Q: The target is Migration and invasion enhancer 1, or possibly one domain of it, with this sequence: MPSKIEVEYCGTCGHKAQFDELAEKLKEKIPDVELSGREGRRGSFEVTLNDTLVHSKLQTLAFPDYDDVVLAAKEADEGKPPRTKLKQQTITSCIIS

The starting design is a 63-residue minibinder: SSERPAAMMRLEQEIERLFIEKGAKAKQGDPEKIERIRSLKDEFVAAETEAELKATLDKVKNQ

Where does it sit on the target?

A: Its first two helices cover a site with a polar side, around target Thr12, Cys13, His15, Arg42 and Lys57, and a greasier side, around target Leu58, Leu61 and Ile91. All structures and binding effects here are computed predictions, with no experimental measurements behind them.

Q: The first step pairs E16Q with I37M. What happens?

A: Binder Glu16, in helix 1, forms a salt bridge with target Lys57, hydrogen-bonds to His15 and rests against Cys13 and Gly43. Binder Ile37, in helix 2, grazes target Leu61. The pair underperforms in silico and yields no reliable pose. Losing the charge facing Lys57 is a plausible cause, though neither mutation is tested alone.

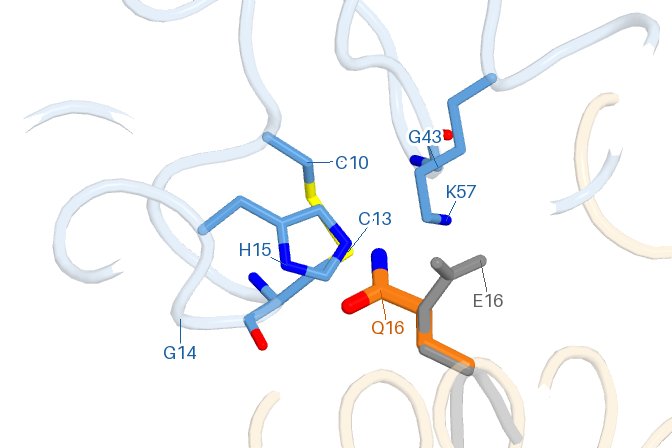
E16Q overlaid on the earlier pose, with the old side chain gray, the new one orange and target residues, including Cys13, His15 and Lys57, blue. Dashes in these pictures mark polar contacts in a single prediction; the discussion ignores those that don't recur across predictions.

Q: What about V45S?

A: Binder Val45, in helix 2, lightly touches target Arg42 and Leu58. Predicted affinity falls, so the start remains the current lead. The variant cannot be placed with confidence, but serine may remove useful nonpolar surface or weaken the helix.

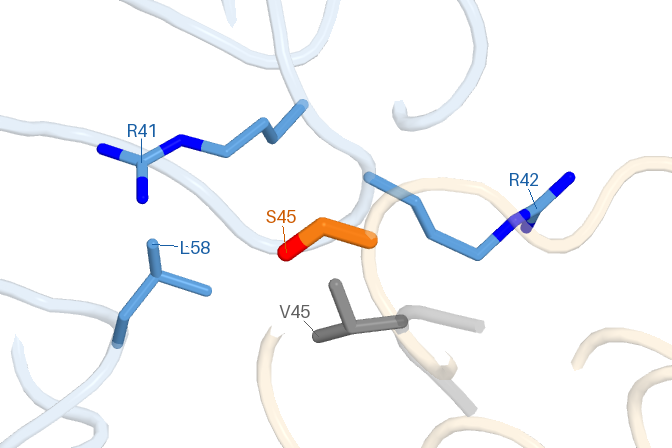
V45S beside target Arg41, Arg42 and Leu58.

Q: How does F19L fare?

A: Binder Phe19, in helix 1, only brushes target Leu61. The mutation is predicted to be advantageous and joins the current lead. Leu19 has no persistent target contact, and packing is lost between binder Glu12 and target Arg42 and between binder Lys41 and target Leu58. The contacts do not explain the gain.

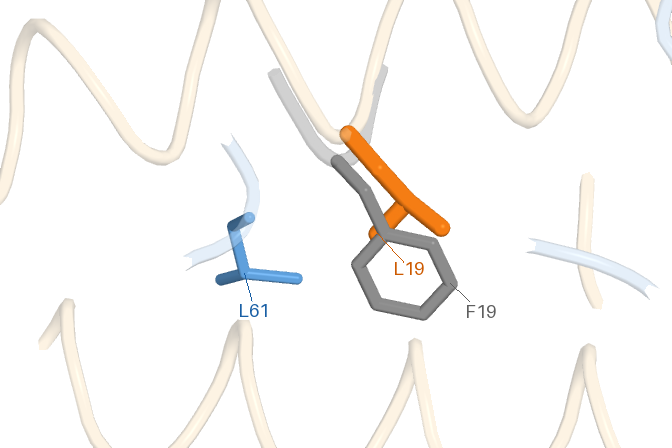
F19L near target Leu61.

Q: And F44S?

A: Binder Phe44, in helix 2, lies against target Arg42 and hydrogen-bonds to it through its own backbone. Predicted affinity falls sharply, and no dependable pose emerges. Serine has the same backbone groups, so the missing ring is the likely problem: it may support both the arginine and the binder's fold.

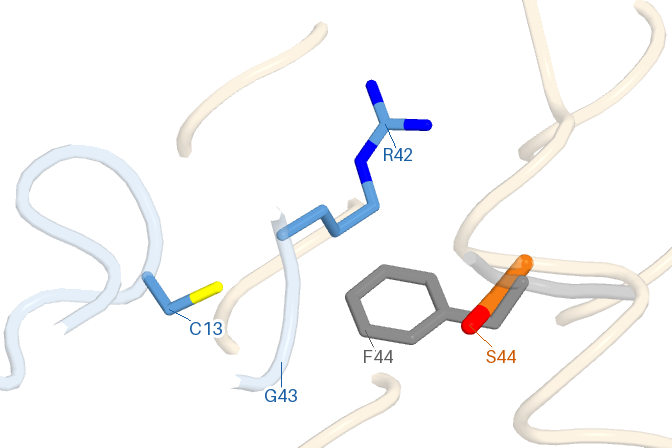
F44S overlaid on the earlier pose, with target Cys13, Arg42 and Gly43.

Q: What does M9F do?

A: Binder Met9, in helix 1, just reaches target Thr12. This variant underperforms the current lead in silico, even though Phe9 settles against Thr12 and binder Glu12 regains its packing with target Arg42. The added contacts leave the loss unexplained, though a rigid ring may be awkward here.

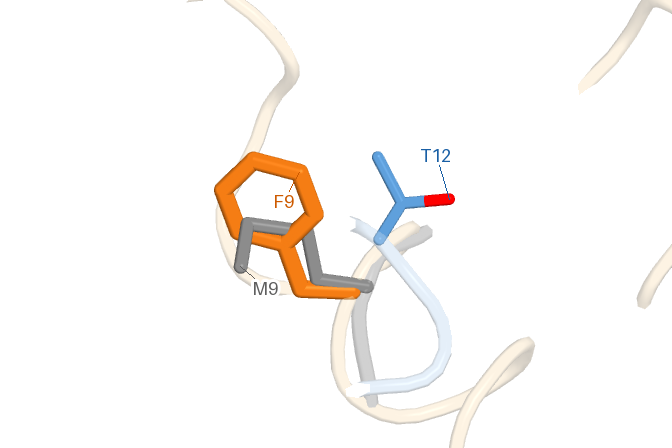
M9F next to target Thr12.

Q: What comes of I20L?

A: Binder Ile20, in helix 1, sits against target Lys57, Phe63 and Ile91. The swap is predicted to be tolerated, with no clear gain, and is not kept. Leu20 meets target Ala62 and Phe63, apparently trading one nonpolar fit for a comparable one.

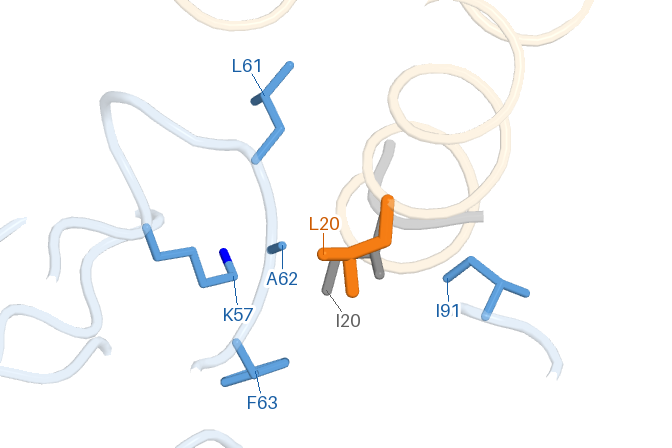
I20L among target Lys57, Ala62, Phe63 and Ile91.

Q: And E16D?

A: Binder Glu16 pairs with target Lys57, hydrogen-bonds to His15 and leans on Cys13 and His15. Predicted affinity rises greatly, and the current lead now carries F19L and E16D. Asp16 keeps the salt bridge and hydrogen bond, while binder Glu12 and Lys41 again pack against target Arg42 and Leu58, respectively. A shorter acid probably lets the helices seat better while retaining the charge that glutamine lacks.

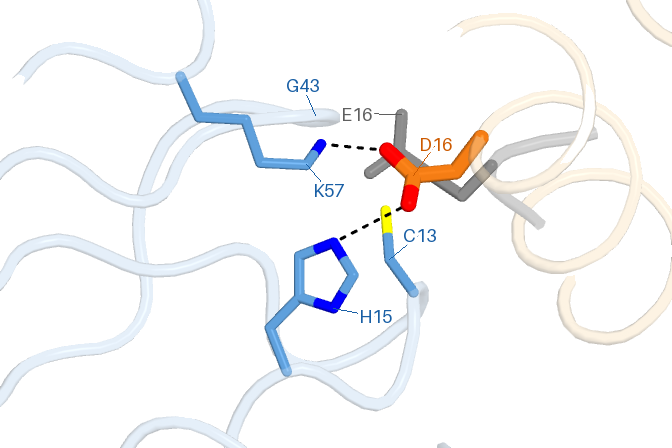
E16D with target Cys13, His15, Gly43 and Lys57.

Q: The next step combines M9E and A24E. How does it compare?

A: Binder Met9 skims target Thr12, and binder Ala24, further along helix 1, rests on target Ile91. Predicted affinity is essentially unchanged, so neither mutation is retained. Glu9 packs against Thr12, while Glu24 contacts target Thr90 and Ile91 and hydrogen-bonds to the latter's backbone. The cost of stripping water from the new acids may offset those contacts.

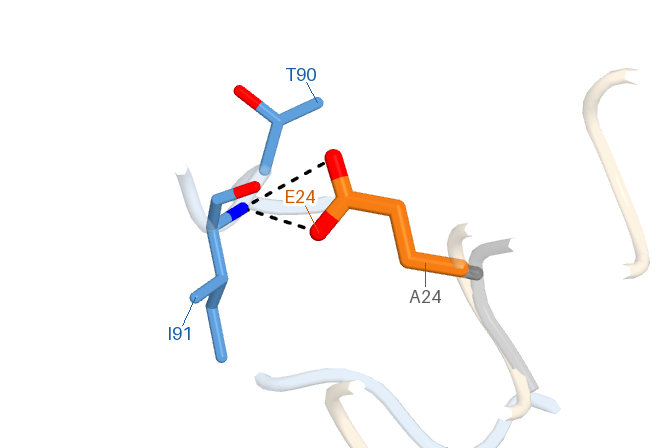
A24E beside target Thr90 and Ile91.

Q: What about I20L together with L53Y?

A: Binder Ile20 now contacts target Lys57 and Phe63, and binder Leu53, in helix 3, grazes target Arg42. The combination is predicted to be severely damaging. Yet Leu20 touches target Lys57, Leu61, Ala62 and Phe63, and Tyr53 lies against Arg42 and hydrogen-bonds to it. Since I20L alone is tolerated in an earlier lead, suspicion falls on the bulky tyrosine disturbing the helix bundle, but this step does not isolate it.

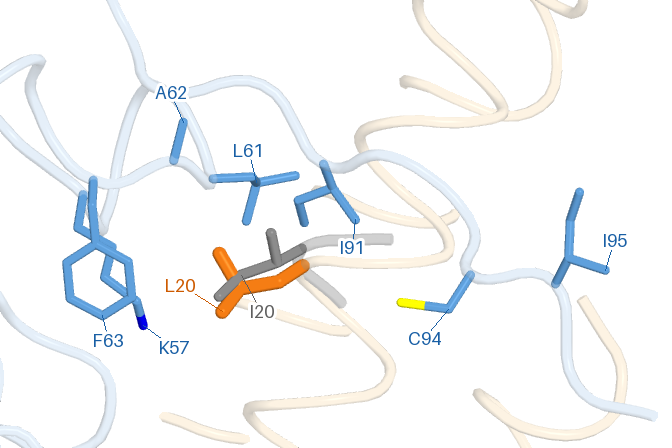
I20L with target residues including Lys57, Leu61, Ala62 and Phe63.

Q: How does K27H turn out?

A: Binder Lys27, in helix 1, hydrogen-bonds to target Gln88 and the backbone of Thr60. Predicted affinity decreases. His27 holds no lasting contact with the target, probably because it is too short to reach those partners.

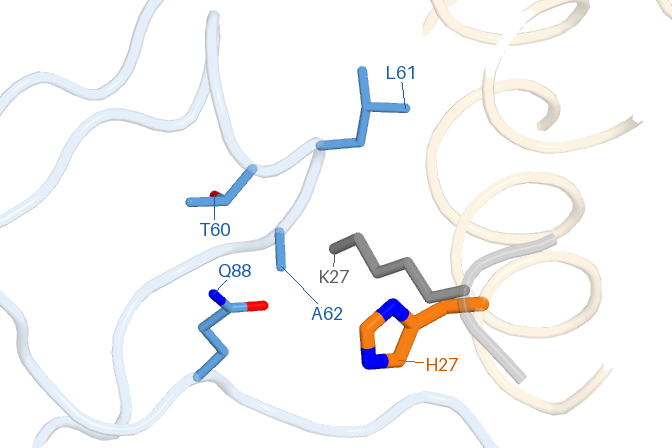
K27H near target Thr60, Leu61, Ala62 and Gln88.

Q: And S2L with Q13L?

A: Binder Ser2, in the opening loop, has no regular target partner, while binder Gln13, in helix 1, lies on target Cys13. In silico, the pair underperforms. Leu2 stays free and Leu13 still meets Cys13. Losing an amide on the polar side of the site may matter, but the two effects cannot be separated.

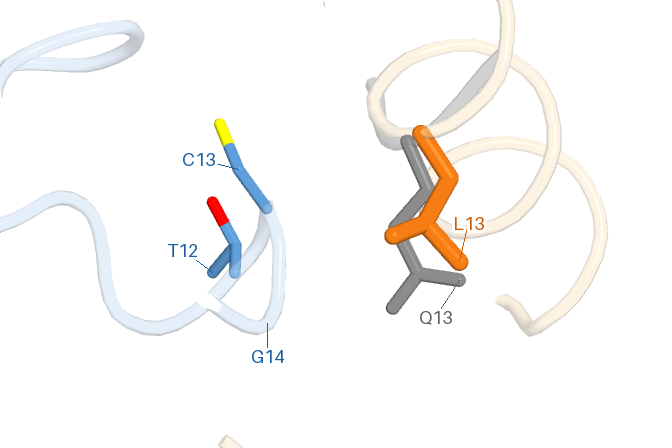
Q13L beside target Thr12, Cys13 and Gly14.

Q: What does E21L change?

A: In the current lead, Glu21 of helix 1 only brushes target Ile91. Predicted affinity holds steady, and glutamate stays. Leu21 makes the same glancing contact, so its hydrophobic surface probably goes largely unused.

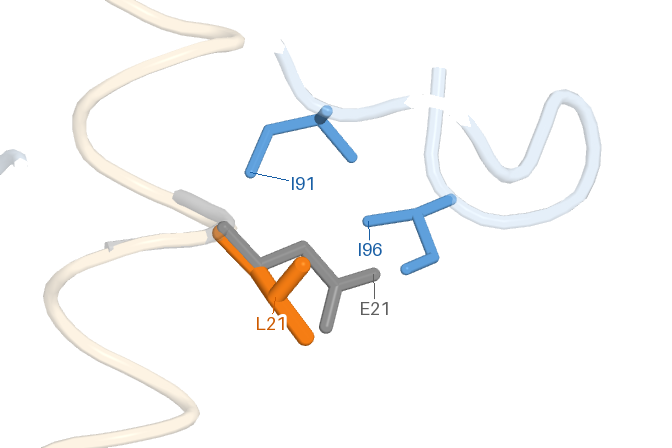
E21L near target Ile91 and Ile96.

Q: What happens with S2P and K41M?

A: Binder Ser2 has no stable target contact. Binder Lys41, in helix 2, lies across target Leu58 and Leu61 and hydrogen-bonds to the Leu58 backbone. The variant outperforms in silico, and both mutations enter the current lead. Pro2 remains unengaged, and Met41 gives up the hydrogen bond but keeps both leucines. Binder Ile20 shifts from target Phe63 to Leu61, binder Ile37 also closes on Leu61, and binder Arg38 hydrogen-bonds to the backbone of target Gln59. An uncharged chain plausibly suits this greasy patch, although the proline may contribute too.

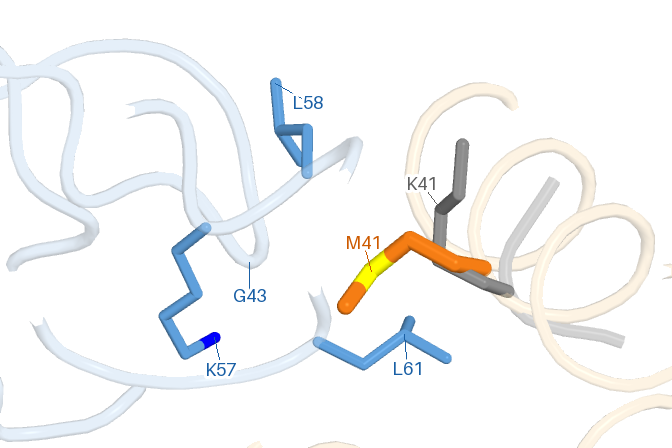
K41M with target Gly43, Lys57, Leu58 and Leu61.

Q: And E21V?

A: Binder Glu21 still just reaches target Ile91. Valine is predicted to be tolerated, without displacing the current lead. It touches Ile91 as faintly as leucine does, suggesting a peripheral position.

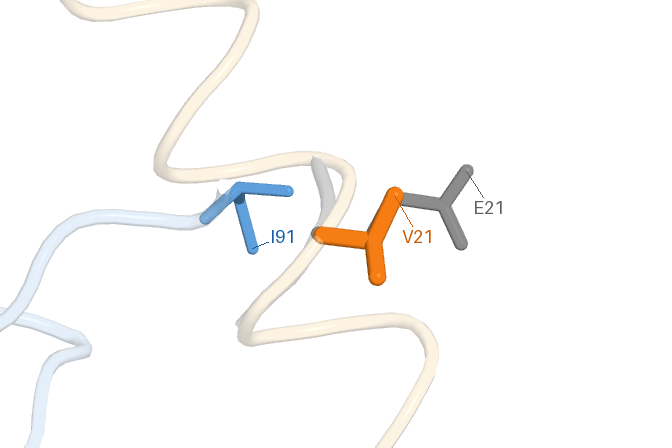
E21V next to target Ile91.

Q: How about M9A?

A: Binder Met9 makes only slight contact with target Thr12. There is no clear change in predicted affinity, and the mutation is left out. Ala9 still grazes Thr12, so the long side chain seems to add little.

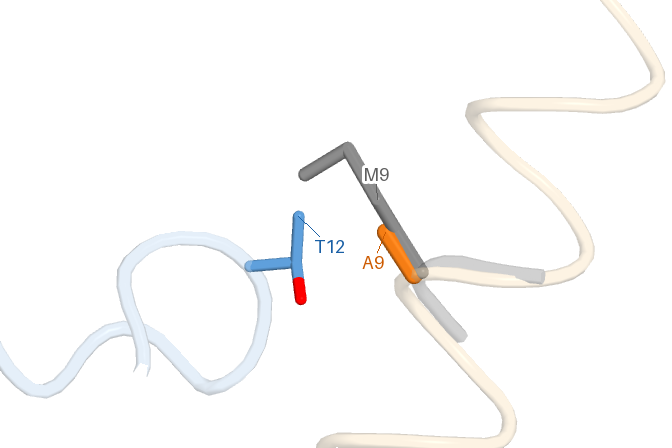
M9A beside target Thr12.

Q: What follows from D42R?

A: Binder Asp42, in helix 2, has no consistent contact with the target. Reversing its charge leaves predicted affinity about level, and the current lead stands. The binder's new arginine finds no target partner either, which probably explains the indifference.

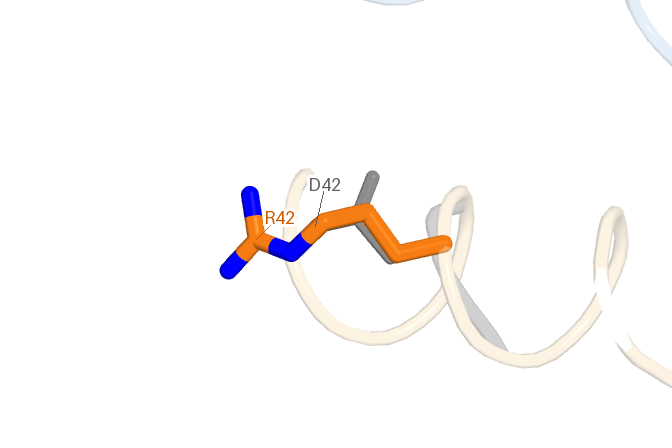
D42R, with no target residue close enough to be drawn.

Q: And S39R?

A: Binder Ser39, also in helix 2, does not engage the target. This mutation is predicted to be neutral and is not adopted. Arg39 likewise stays off the target, and binder Glu12 loses its packing against target Arg42 at no apparent cost.

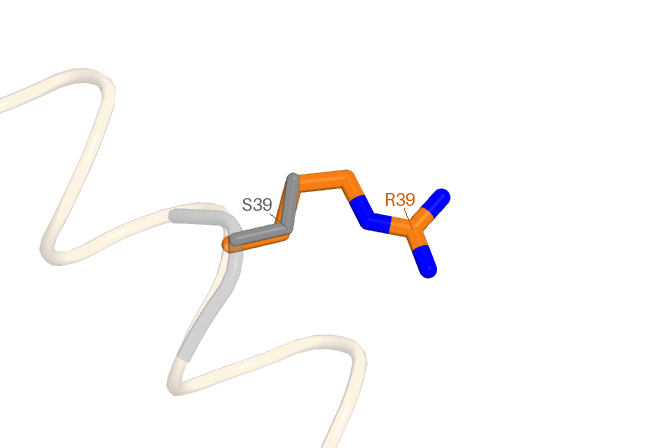
S39R, with no target residue within drawing distance.

Q: What does M9G do?

A: Binder Met9 sits at the fringe of target Thr12. Predicted affinity is about the same, so methionine remains. Gly9 keeps a faint contact with Thr12, suggesting that this position needs no side chain for binding.

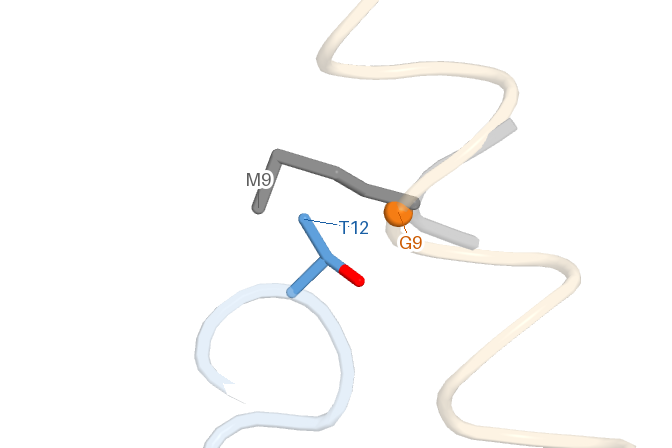
M9G near target Thr12.

Q: How do K27L and L53I fare together?

A: Binder Lys27 hydrogen-bonds to target Gln88 and the Thr60 backbone, and binder Leu53 now rests on target Arg42. The pair is predicted to be damaging. Leu27 loses hold of the target, while Ile53 stays on Arg42. Binder Ile20 moves from target Leu61 to Phe63 and Ile91, and binder Val45 picks up target Arg41. The lost hydrogen bonds are the likeliest cause, consistent with K27H, though L53I may share the blame.

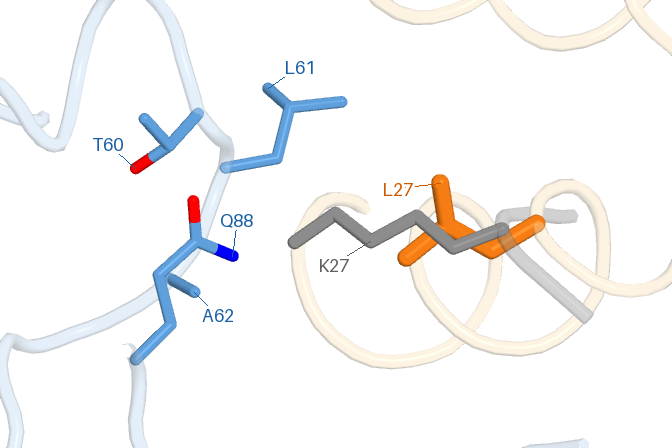
K27L with target Thr60, Leu61, Ala62 and Gln88.

Q: Which design is best overall?

A: The one carrying S2P, E16D, F19L and K41M. It far outperforms the start in silico, and its interface is predicted with confidence. Its sequence is: SPERPAAMMRLEQEIDRLLIEKGAKAKQGDPEKIERIRSLMDEFVAAETEAELKATLDKVKNQ

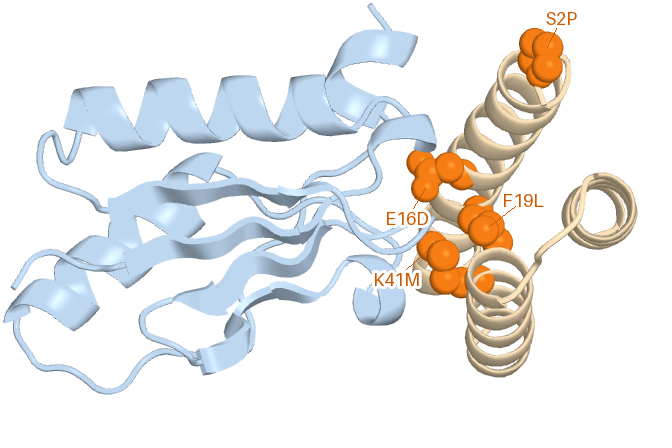
The whole final complex, with the target pale blue, the binder pale orange and the side chains that differ from the start as orange spheres.

Q: What does this target want from a binder?

A: On the polar side, the predictions favor a short acid at binder position 16, facing target His15 and Lys57, and a phenylalanine at binder position 44, against target Cys13, Arg42 and Gly43. Around them, binder Glu12 forms a salt bridge with target Arg42, binder Val45 and Leu53 flank that arginine, and binder Gln13 reaches target Thr12 and Cys13. Of these supporting residues, only Val45 is varied alone.

On the greasier side, they favor nonpolar chains at binder positions 20, 37 and 41 around target Leu61, although the evidence for Met41 comes paired with Pro2. Binder Lys27 adds a long hydrogen-bond donor for target Thr60 and Gln88, and leucine is preferred to phenylalanine at binder position 19.

Binder positions 21, 39 and 42 accept the substitutions tried, and position 9 accepts small residues. The predictions argue against phenylalanine at 9, serine at 44 or 45 and replacing Lys27. Less directly, they also argue against neutralizing position 16, leucine at 13 and tyrosine at 53. Extra contacts alone are a poor guide here, since several variants gain them while predicted affinity stays level or falls.